The target, an acyltransferase from Peptostreptococcaceae or possibly one domain of it: MLSNFINKLKKEKELKKINIGVNCRIDKNVLLKYHENVFVGDNSYVNANTSLFAGKNSKIKIGSDCLISYNCHIRTTFHKYKQKDVLIREQGHGEEDIIIGNDVWIGYGAQIMSGVNIGNGA

The starting binder, an antibody Fv: VH: EVQLVESGGGLVQPGGSLRLSCAASGFTFSDYYMHWVRQAPGKGLEWVAVVDIRNGKTNYADSVKGRFTISADTSKNTAYLQMNSLRAEDTAVYYCSRDLGSRGDAFEYWGQGTLVTVSS VL: DIQMTQSPSSLSASVGDRVTITCRASQDIMNFFAWYQQKPGKAPKLLIYSASSLASGVPSRFSGSRSGTDFTLTISSLQPEDFATYYCQQYDFLRDIWTFGQGTKVEIK

Modelled complex:
């Protein structure tokens, strides 16, 4: 069932670059950046309107048996803002990996920012 | 055509040090993971170390952690393995390998290997 | 931590035979898997990646499959050039660790 849904999405060449296990479901309405830097383990579901925005030098790693609910935002990049004398747009960008372990449920509308590490079973 | 050429192997005493080189050509070096994989005489394959050339991140097998350092020089398209505190069990043919691209899941191209012998 | 148990350690077969080699992974790991062929004195050659995807230039007689933590390489009709040692390998992408099985030597009967 889920792998058939993923197979239907194979019409789009960009989806070939996602590092995805078996029996996964990634909804057609999921937004992706840097597909080759997104990893999803076996039996994991990513529901509609969720964003998986990896960076050029950073990865989103989602383990096996995970459920990522609707309307989540998962992003490895951030605007730097620690220098008080400098406008946010002038401070540049940073990147840090996001690691979500196995058997994790991410609730509706969650915001997962760069550098977050969520252990197994959370 | 992708080519990987290892060098720097040889005979070394226990406790000694050696640096291996892997000269790479035929692909955009900075787009890939580079690995070292070793094989002791008559034994199976053992992954040793990785460097993600894009961001410099590394990892090591537990058997070599703290003793070996993988690195890369993008100006020379060359990966290195610095091996310190060498032990008899480090005796092996050392291969460098390039993965399938940014995925990192499998070793697509391999060098011919360079022999390291650690013996008194 | 992760163990790959490959079986059999060796087998004898004739040209034309169907050959099956199995690897079992720890149940704690949900991973990408690969299979390699190695001939004496040569570097390994990638056959299968992501459990079932055929690598470039590999003949279609090779196939890989997965059932749970059991991973299988099948050679549908063994050819003279297929006598070699075969290794499975898993990639734990959460920890960035690669682990090989101990190998299966396929010999001429």
């Amino acid at each position: 069932m889920l792998s058939n849904f993923i197979n239907k999405l194979k019409k789009e060449k960009e989806l070939k670059k996602i590092n995805i296990g078996v029996n996964c479901r990634i909804d057609k309405n999921v937004l992706l950046k840097y597909h080759e830097n997104v990893f999803v383990g076996d039996n994991s579901y990513v529901n509609a309107n969720t964003s998986l925005f990896a960076g050029k030098n950073s990865k989103i790693k989602i383990g096996s048996d995970c459920l990522i609910s609707y309307n989540c935002h998962i992003r490895t990049t951030f605007h730097k803002y620690k220098q008080k004398d400098v406008l946010i747009r002038e401070q540049g960008h940073g990147e840090e990996d996001i690691i979500i372990g196995n058997d994790v449920w991410i609730g509706y509308g969650a915001q997962i920012m760069s550098g977050v590490n969520i252990g197994n079973g959370a | 055509e992708v080519q990987l050429v290892e060098s720097g192997g040889g005979l070394v005493q226990p406790g000694g040090s050696l640096r291996l080189s892997c000269a790479a050509s035929g692909f955009t070096f900075s787009d890939y993971y580079m690995h070292w994989v070793r094989q002791a005489p008559g034994k199976g394959l053992e992954w040793v170390a990785v460097v993600d050339i894009r961001n410099g991140k590394t990892n090591y097998a537990d058997s070599v952690k703290g003793r070996f350092t993988i690195s890369a020089d993008t100006s020379k398209n060359t990966a290195y393995l610095q091996m310190n505190s060498l032990r008899a069990e480090d005796t092996a043919v050392y291969y460098c390998s390039r993965d399938l691209g940014s995925r990192g899941d499998a070793f697509e191209y391999w060098g011919q290997g360079t022999l390291v012998t650690v013996s008194s | 931590d992760i163990q790959m148990t490959q079986s059999p350690s060796s087998l004898s077969a004739s040209v034309g035979d169907r050959v099956t080699i199995t690897c079992r992974a720890s149940q704690d790991i949900m991973n990408f898997f690969a299979w390699y062929q190695q001939k004496p004195g040569k570097a390994p050659k990638l056959l299968i990646y992501s459990a079932s995807s055929l690598a470039s230039g590999v003949p279609s007689r090779f196939s890989g499959s997965r059932s749970g933590t059991d991973f299988t390489l099948t050679i549908s009709s063994l050819q003279p050039e297929d006598f070699a040692t075969y290794y499975c390998q898993q990639y734990d992408f959460l920890r960035d660790i690669w682990t090989f099985g101990q190998g299966t030597k396929v010999e001429i009967k």

The site combined strand residues of the target (Phe39, Lys59, Lys61, Ile62) with loop residues (Asn19, Gly41, Asp42, Asn57, Gly63, Asp97), offering both nonpolar surface and charges of either sign. All structures and binding effects here are a model's predictions, plausible perhaps, but never measured. Numbering is sequential along each chain. Antibody residues are marked heavy or light, and all others belong to the target. Each mutant was built on and compared with the baseline, the best design up to that point.

Heavy Tyr33His/light Leu94Asp sharply decreased predicted affinity. Heavy Tyr33, in CDR-H1, had hydrogen-bonded to Lys59, while light Leu94, in CDR-L3, had rested against Lys61 and Gly63. The mutant could not be placed reliably on the target. A shorter ring may have missed the lysine, or a carboxylate may have suited the leucine's surroundings poorly, but the two effects could not be separated.

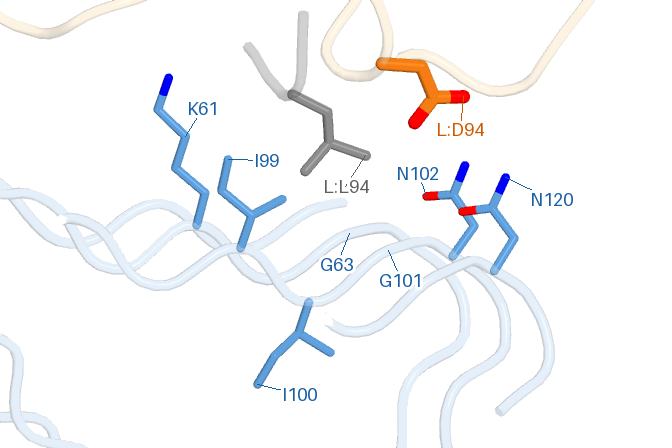
Light Leu94Asp, overlaid on the earlier pose near Lys61 and Gly63, with the old side chain gray, the new one orange and target residues blue. Each close-up shows one of several predicted models, with close polar atoms joined by dashes; some don't hold up in repeat predictions, and the text doesn't count them.

Light Phe93Gln was predicted to be very harmful. This CDR-L3 phenylalanine had lain against Phe39, Gly41, Lys61 and Ile62, with a backbone hydrogen bond to Lys61. With glutamine, no dependable pose emerged. A flexible, polar side chain was probably a poor substitute for a broad ring on this patch.

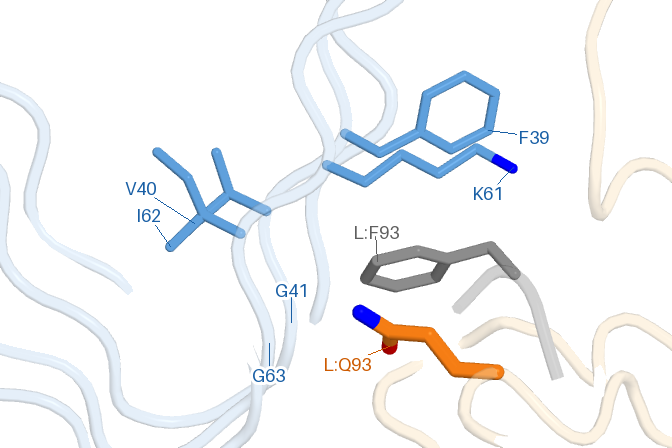
Light Phe93Gln, overlaid on the earlier pose beside Phe39, Gly41, Lys61 and Ile62.

With heavy Lys57Ser, predicted binding was greatly reduced. The lysine, in CDR-H2, had formed a salt bridge with Asp97. Serine has neither the charge nor the reach for that pairing, which may be why the binder's position became uncertain.

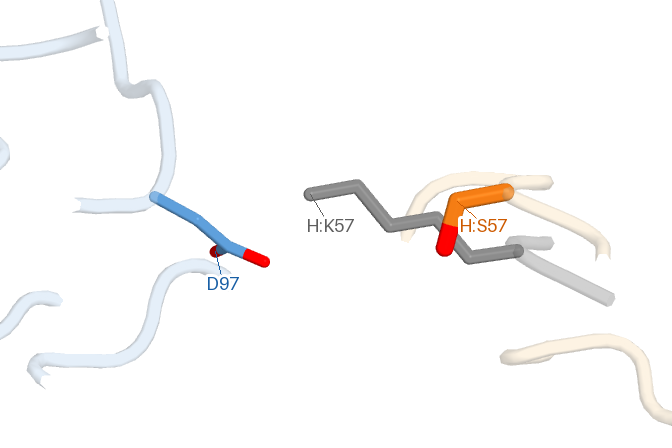
Heavy Lys57Ser near Asp97.

Heavy Ile53Gly increased predicted affinity and became the baseline. Neither residue at this CDR-H2 position touched the target consistently, so the contacts did not explain the gain. Glycine permits backbone angles that isoleucine resists, and it may have let the loop settle more easily.

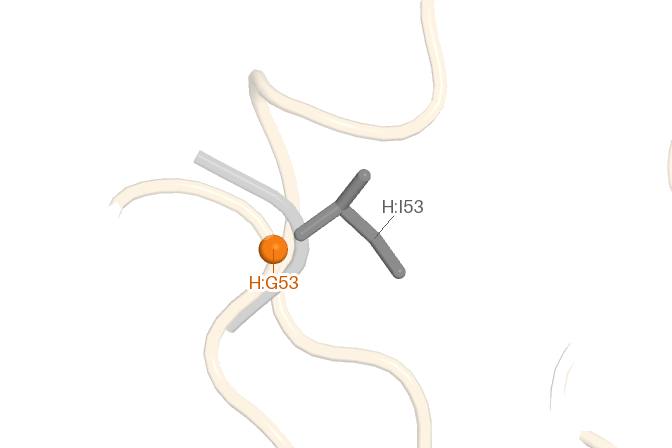
Heavy Ile53Gly, with no target residue close enough to be drawn.

Predicted affinity fell steeply with light Phe32Leu/Leu94Arg. Light Phe32, in CDR-L1, had been in contact with Asn19 and Phe39, and light Leu94 with Lys61 and Gly63. The model found no convincing arrangement for the mutant. Losing an aromatic face and bringing a positive charge near Lys61 were both plausible costs, and either could have dominated.

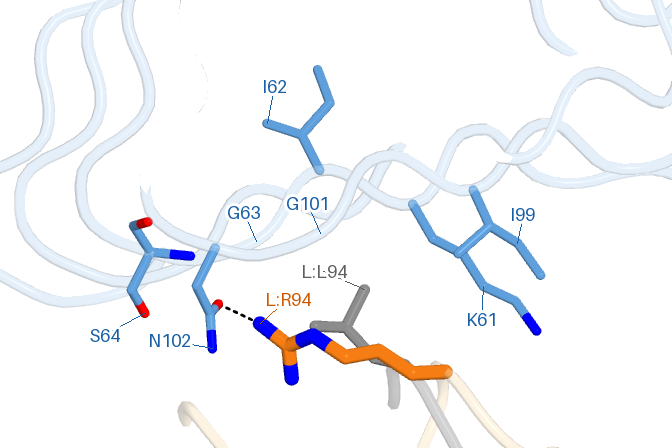
Light Leu94Arg near Lys61, Gly63 and Gly101.

Heavy Arg103Leu was predicted to be severely damaging. From CDR-H3, the arginine had both hydrogen-bonded to Asn19 and leaned against it, whereas leucine only grazed it. The exposed amide of Asn19 seemed better served by a long hydrogen-bond donor than by a hydrocarbon.

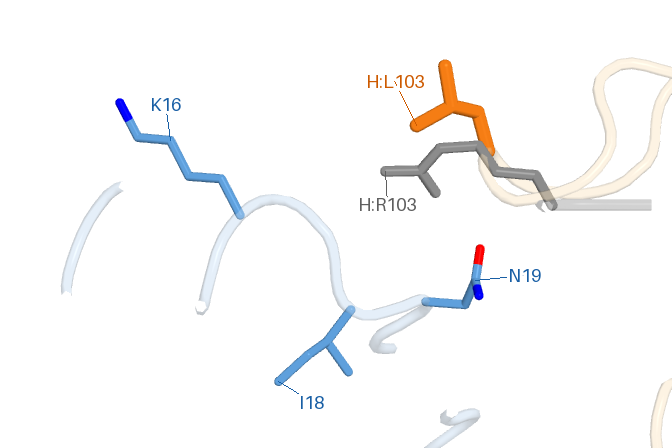
Heavy Arg103Leu beside Lys16, Ile18 and Asn19.

Heavy Lys57Gly brought a large decrease in predicted affinity. Like serine, glycine could not bridge to Asp97, and it left the pose in doubt. The agreement between the two substitutions pointed to that ion pair as an anchor, although added loop flexibility might also have mattered here.

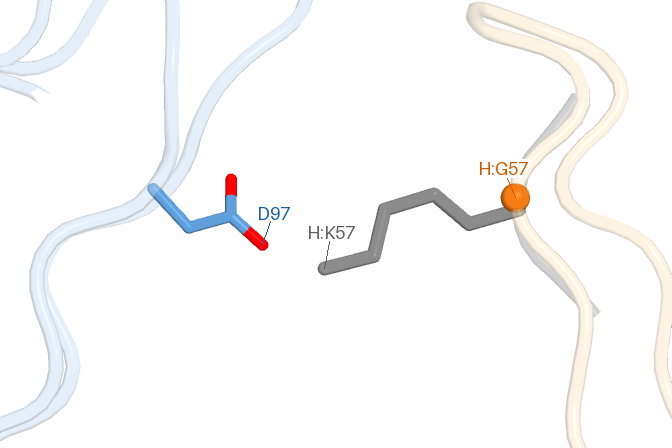
Heavy Lys57Gly near Asp97.

Light Ile29Leu improved predicted binding and was carried forward with heavy Gly53. The isoleucine, in CDR-L1, had only brushed Asp42, but with leucine the two backbones formed a hydrogen bond. Light Met30 also came to rest on Asn19 and Ile20, while light Asp28 moved near the like-charged Asp42. Shifting the side-chain branch away from the backbone apparently reseated the loop, for a net benefit.

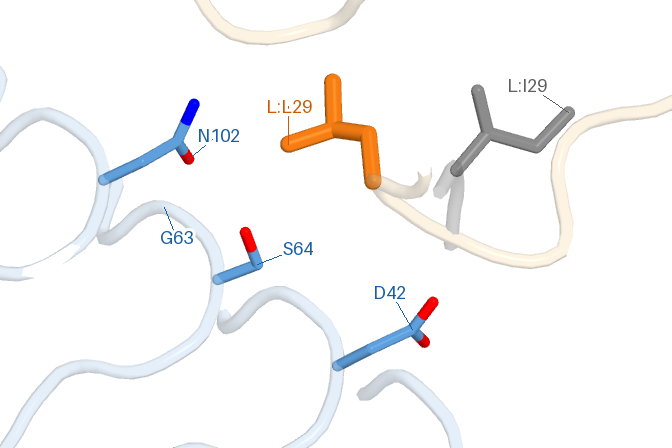
Light Ile29Leu near Asp42, Gly63 and Ser64.

For light Asp96Glu, predicted affinity dropped markedly. The CDR-L3 aspartate had formed a salt bridge with Lys61, and the longer glutamate reached both Lys61 and Lys59. Across the interface, however, heavy Arg103 lost its hydrogen bond to Asn19. The extra reach may have shifted the binder, so that a locally attractive ion pair cost it the fit elsewhere.

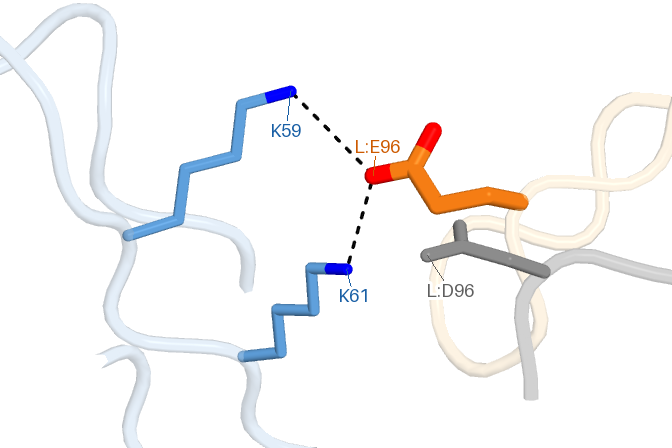
Light Asp96Glu with Lys59 and Lys61.

Heavy Arg54His was predicted to be harmful. In the baseline, this CDR-H2 arginine hydrogen-bonded to Asn37 while lying near the like-charged Lys59. Histidine rested on Asn57 instead. The hydrogen bonds from heavy Asn55 to the Asn57 backbone and from heavy Arg103 to Asn19 disappeared, as did a contact of light Met30 with Gly21. These losses presumably outweighed any relief from repulsion.

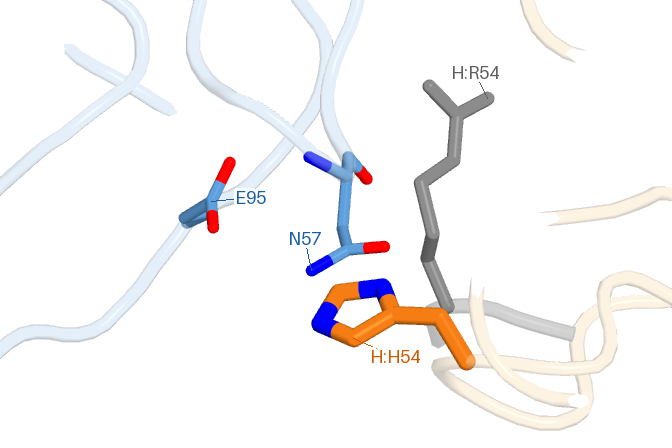
Heavy Arg54His near Asn57 and Glu95, with the old binder overlaid on the new pose.

Light Leu94Tyr greatly reduced predicted binding. Leucine had fitted against Lys61, Gly63 and Gly101, and with tyrosine the complex could not be modelled with confidence. Glycines let a partner approach the target backbone closely, perhaps leaving little room for a large, rigid ring. This was the first change at light 94 made alone, and together with the aspartate and arginine mutants it was consistent with a preference for a moderate aliphatic side chain.

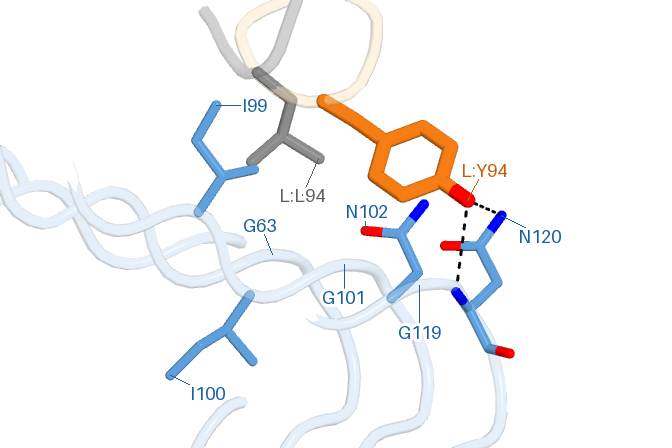
Light Leu94Tyr near Gly63, Ile99 and Gly101.

Predicted affinity decreased with light Phe93Tyr. The ring kept its contacts with Phe39, Lys61 and Ile62, and the backbone bond to Lys61 survived. Tyrosine added hydrogen bonds to the backbone of Gly41 and Ile62, and light Asp28 gained a backbone hydrogen bond with Ser64, but heavy Arg103 no longer lay against Asn19. The new bonds may not have repaid the cost of burying and accommodating a hydroxyl. Set beside glutamine, the result suggested that this patch preferred a wholly nonpolar ring.

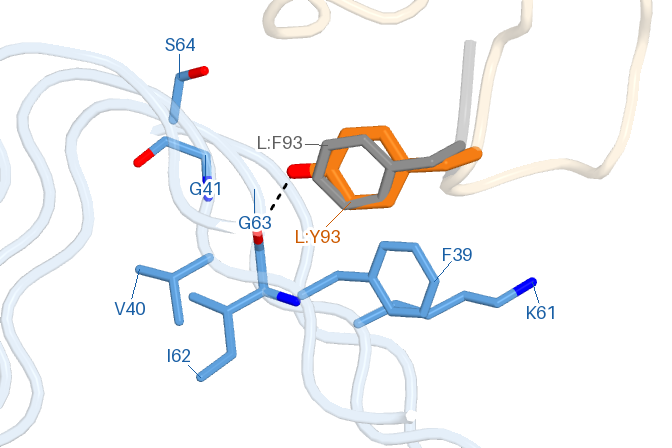
Light Phe93Tyr among Phe39, Gly41, Lys61 and Ile62.

Light Asp96Lys was predicted to be highly damaging. It put a positive charge where the aspartate had paired with Lys61, and no trustworthy pose remained. Turning attraction into repulsion was the likely cause.

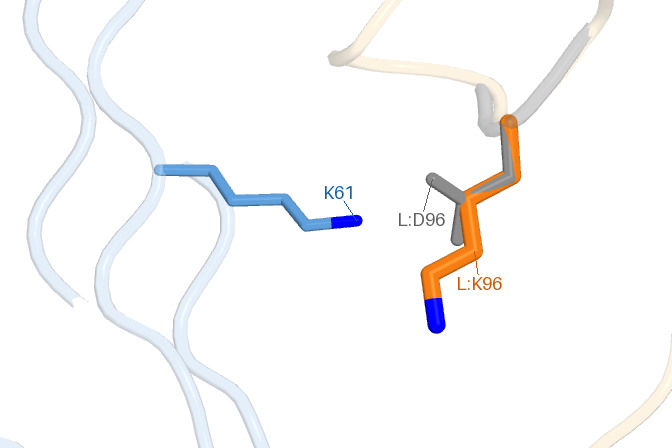
Light Asp96Lys, overlaid on the earlier pose near Lys61.

Heavy Asn55Leu lowered predicted affinity. The CDR-H2 asparagine had hydrogen-bonded to the backbone of Asn57, a residue the leucine could only rest against. Heavy Arg54 picked up a hydrogen bond to Asn57 and moved away from Lys59, while heavy Arg103 lost its packing against Asn19. The rearrangement seemed not to make up for the small polar side chain it replaced.

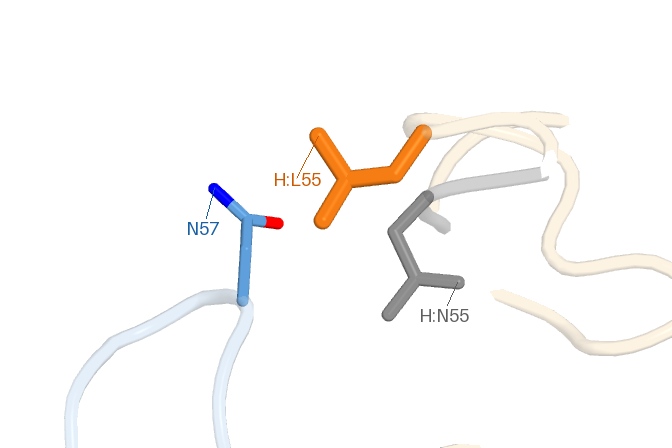
Heavy Asn55Leu beside Asn57.

Heavy Ser102Gly/light Asp28Ile was predicted to be advantageous, and both changes joined the baseline. Heavy Ser102, in CDR-H3, had made only slight contact with Lys59, and glycine made no lasting contact. Light Asp28, in CDR-L1, had sat near the negative charge of Asp42, which the neutral isoleucine just touched. Heavy Asp52 regained a salt bridge with Lys59 seen in the starting design, while light Met30 left Gly21. Relief of repulsion and a more pliable CDR-H3 were both reasonable explanations, but neither change was tested alone.

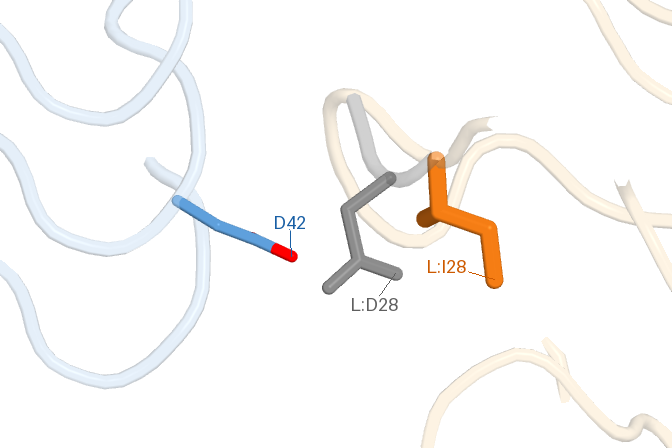
Light Asp28Ile beside Asp42.

With light Asp96Phe, predicted binding was reduced. The salt bridge to Lys61 gave way to a glancing contact, and heavy Lys57 now lay near that same positive charge. The aspartate may therefore have offset the two lysines as well as pairing with one. Across the substitutions here, both negative charge and short reach appeared to matter, though the contacts did not show why phenylalanine cost less than glutamate had on an earlier baseline.

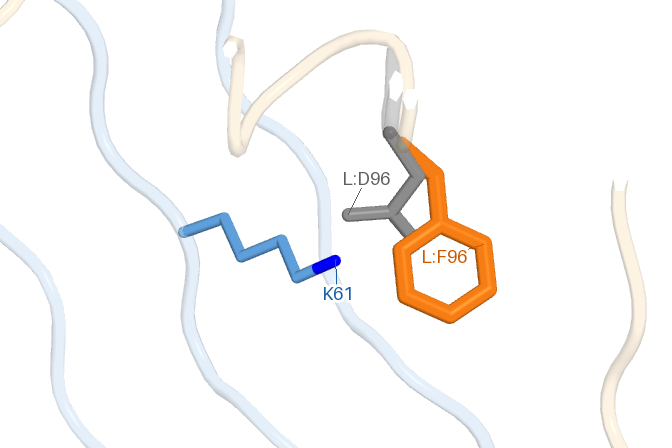
Light Asp96Phe near Lys61.

Heavy Arg103Leu, repeated on the current baseline, decreased predicted affinity, though less steeply than before. The arginine had been hydrogen-bonding to Asn19 and the backbone of Glu14. Leucine now settled against Asn19, which may have softened the loss, but its side chain could supply neither bond.

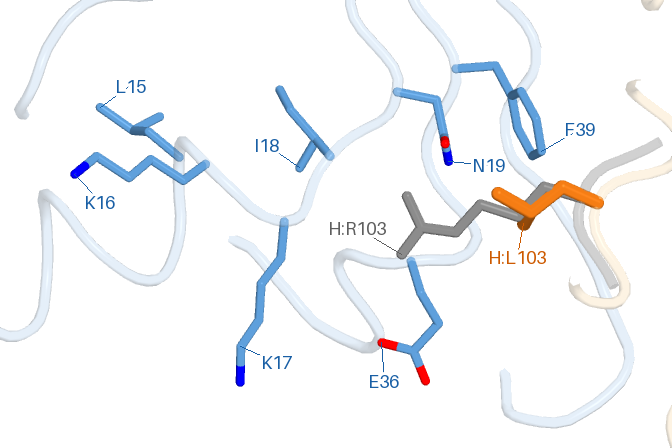
Heavy Arg103Leu near Lys16, Ile18, Asn19 and Phe39.

The best design overall carried heavy Ile53Gly/Ser102Gly and light Asp28Ile/Ile29Leu. Its predicted binding was greatly improved over the start, and its interface was modelled with confidence.

The final sequence: VH: EVQLVESGGGLVQPGGSLRLSCAASGFTFSDYYMHWVRQAPGKGLEWVAVVDGRNGKTNYADSVKGRFTISADTSKNTAYLQMNSLRAEDTAVYYCSRDLGGRGDAFEYWGQGTLVTVSS VL: DIQMTQSPSSLSASVGDRVTITCRASQILMNFFAWYQQKPGKAPKLLIYSASSLASGVPSRFSGSRSGTDFTLTISSLQPEDFATYYCQQYDFLRDIWTFGQGTKVEIK

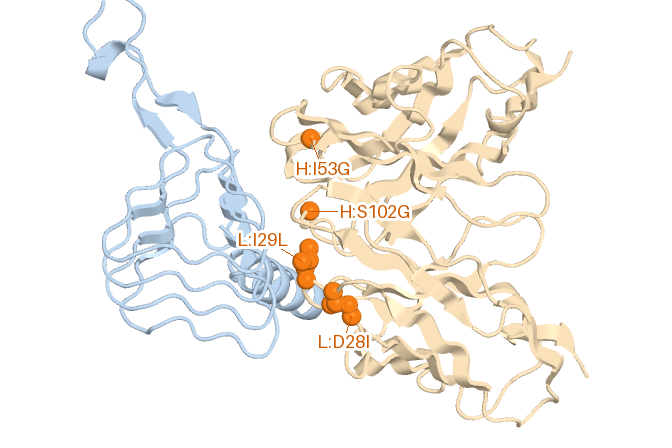
The final complex, with the target pale blue, the binder pale orange and the side chains that differ from the start as orange spheres.

The predictions favored a nonpolar core in CDR-L3, with an aromatic ring at light 93 over Phe39, Gly41, Lys61 and Ile62, and leucine at light 94 against Lys61, Gly63 and Gly101. Around it, they favored a short acid at light 96 for Lys61, a long base at heavy 57 for Asp97, arginine at heavy 103 for Asn19 and Glu14, asparagine at heavy 55 for the Asn57 backbone, and arginine over histidine at heavy 54. The salt bridges of heavy Asp52 with Lys59 and light Arg66 with Asp42, and the contact of light Phe32 with Phe39, were present in the final model but never tested singly.

The predicted gains came from the margins: glycine at heavy 53, a leucine at light 29 that brought its backbone to Asp42, and, as a pair, glycine at heavy 102 with a neutral residue at light 28. The predictions argued against polar groups at light 93, a bulky ring at light 94, and removing, reversing or lengthening the charged anchors, even where a substitution offered new hydrogen bonds or salt bridges.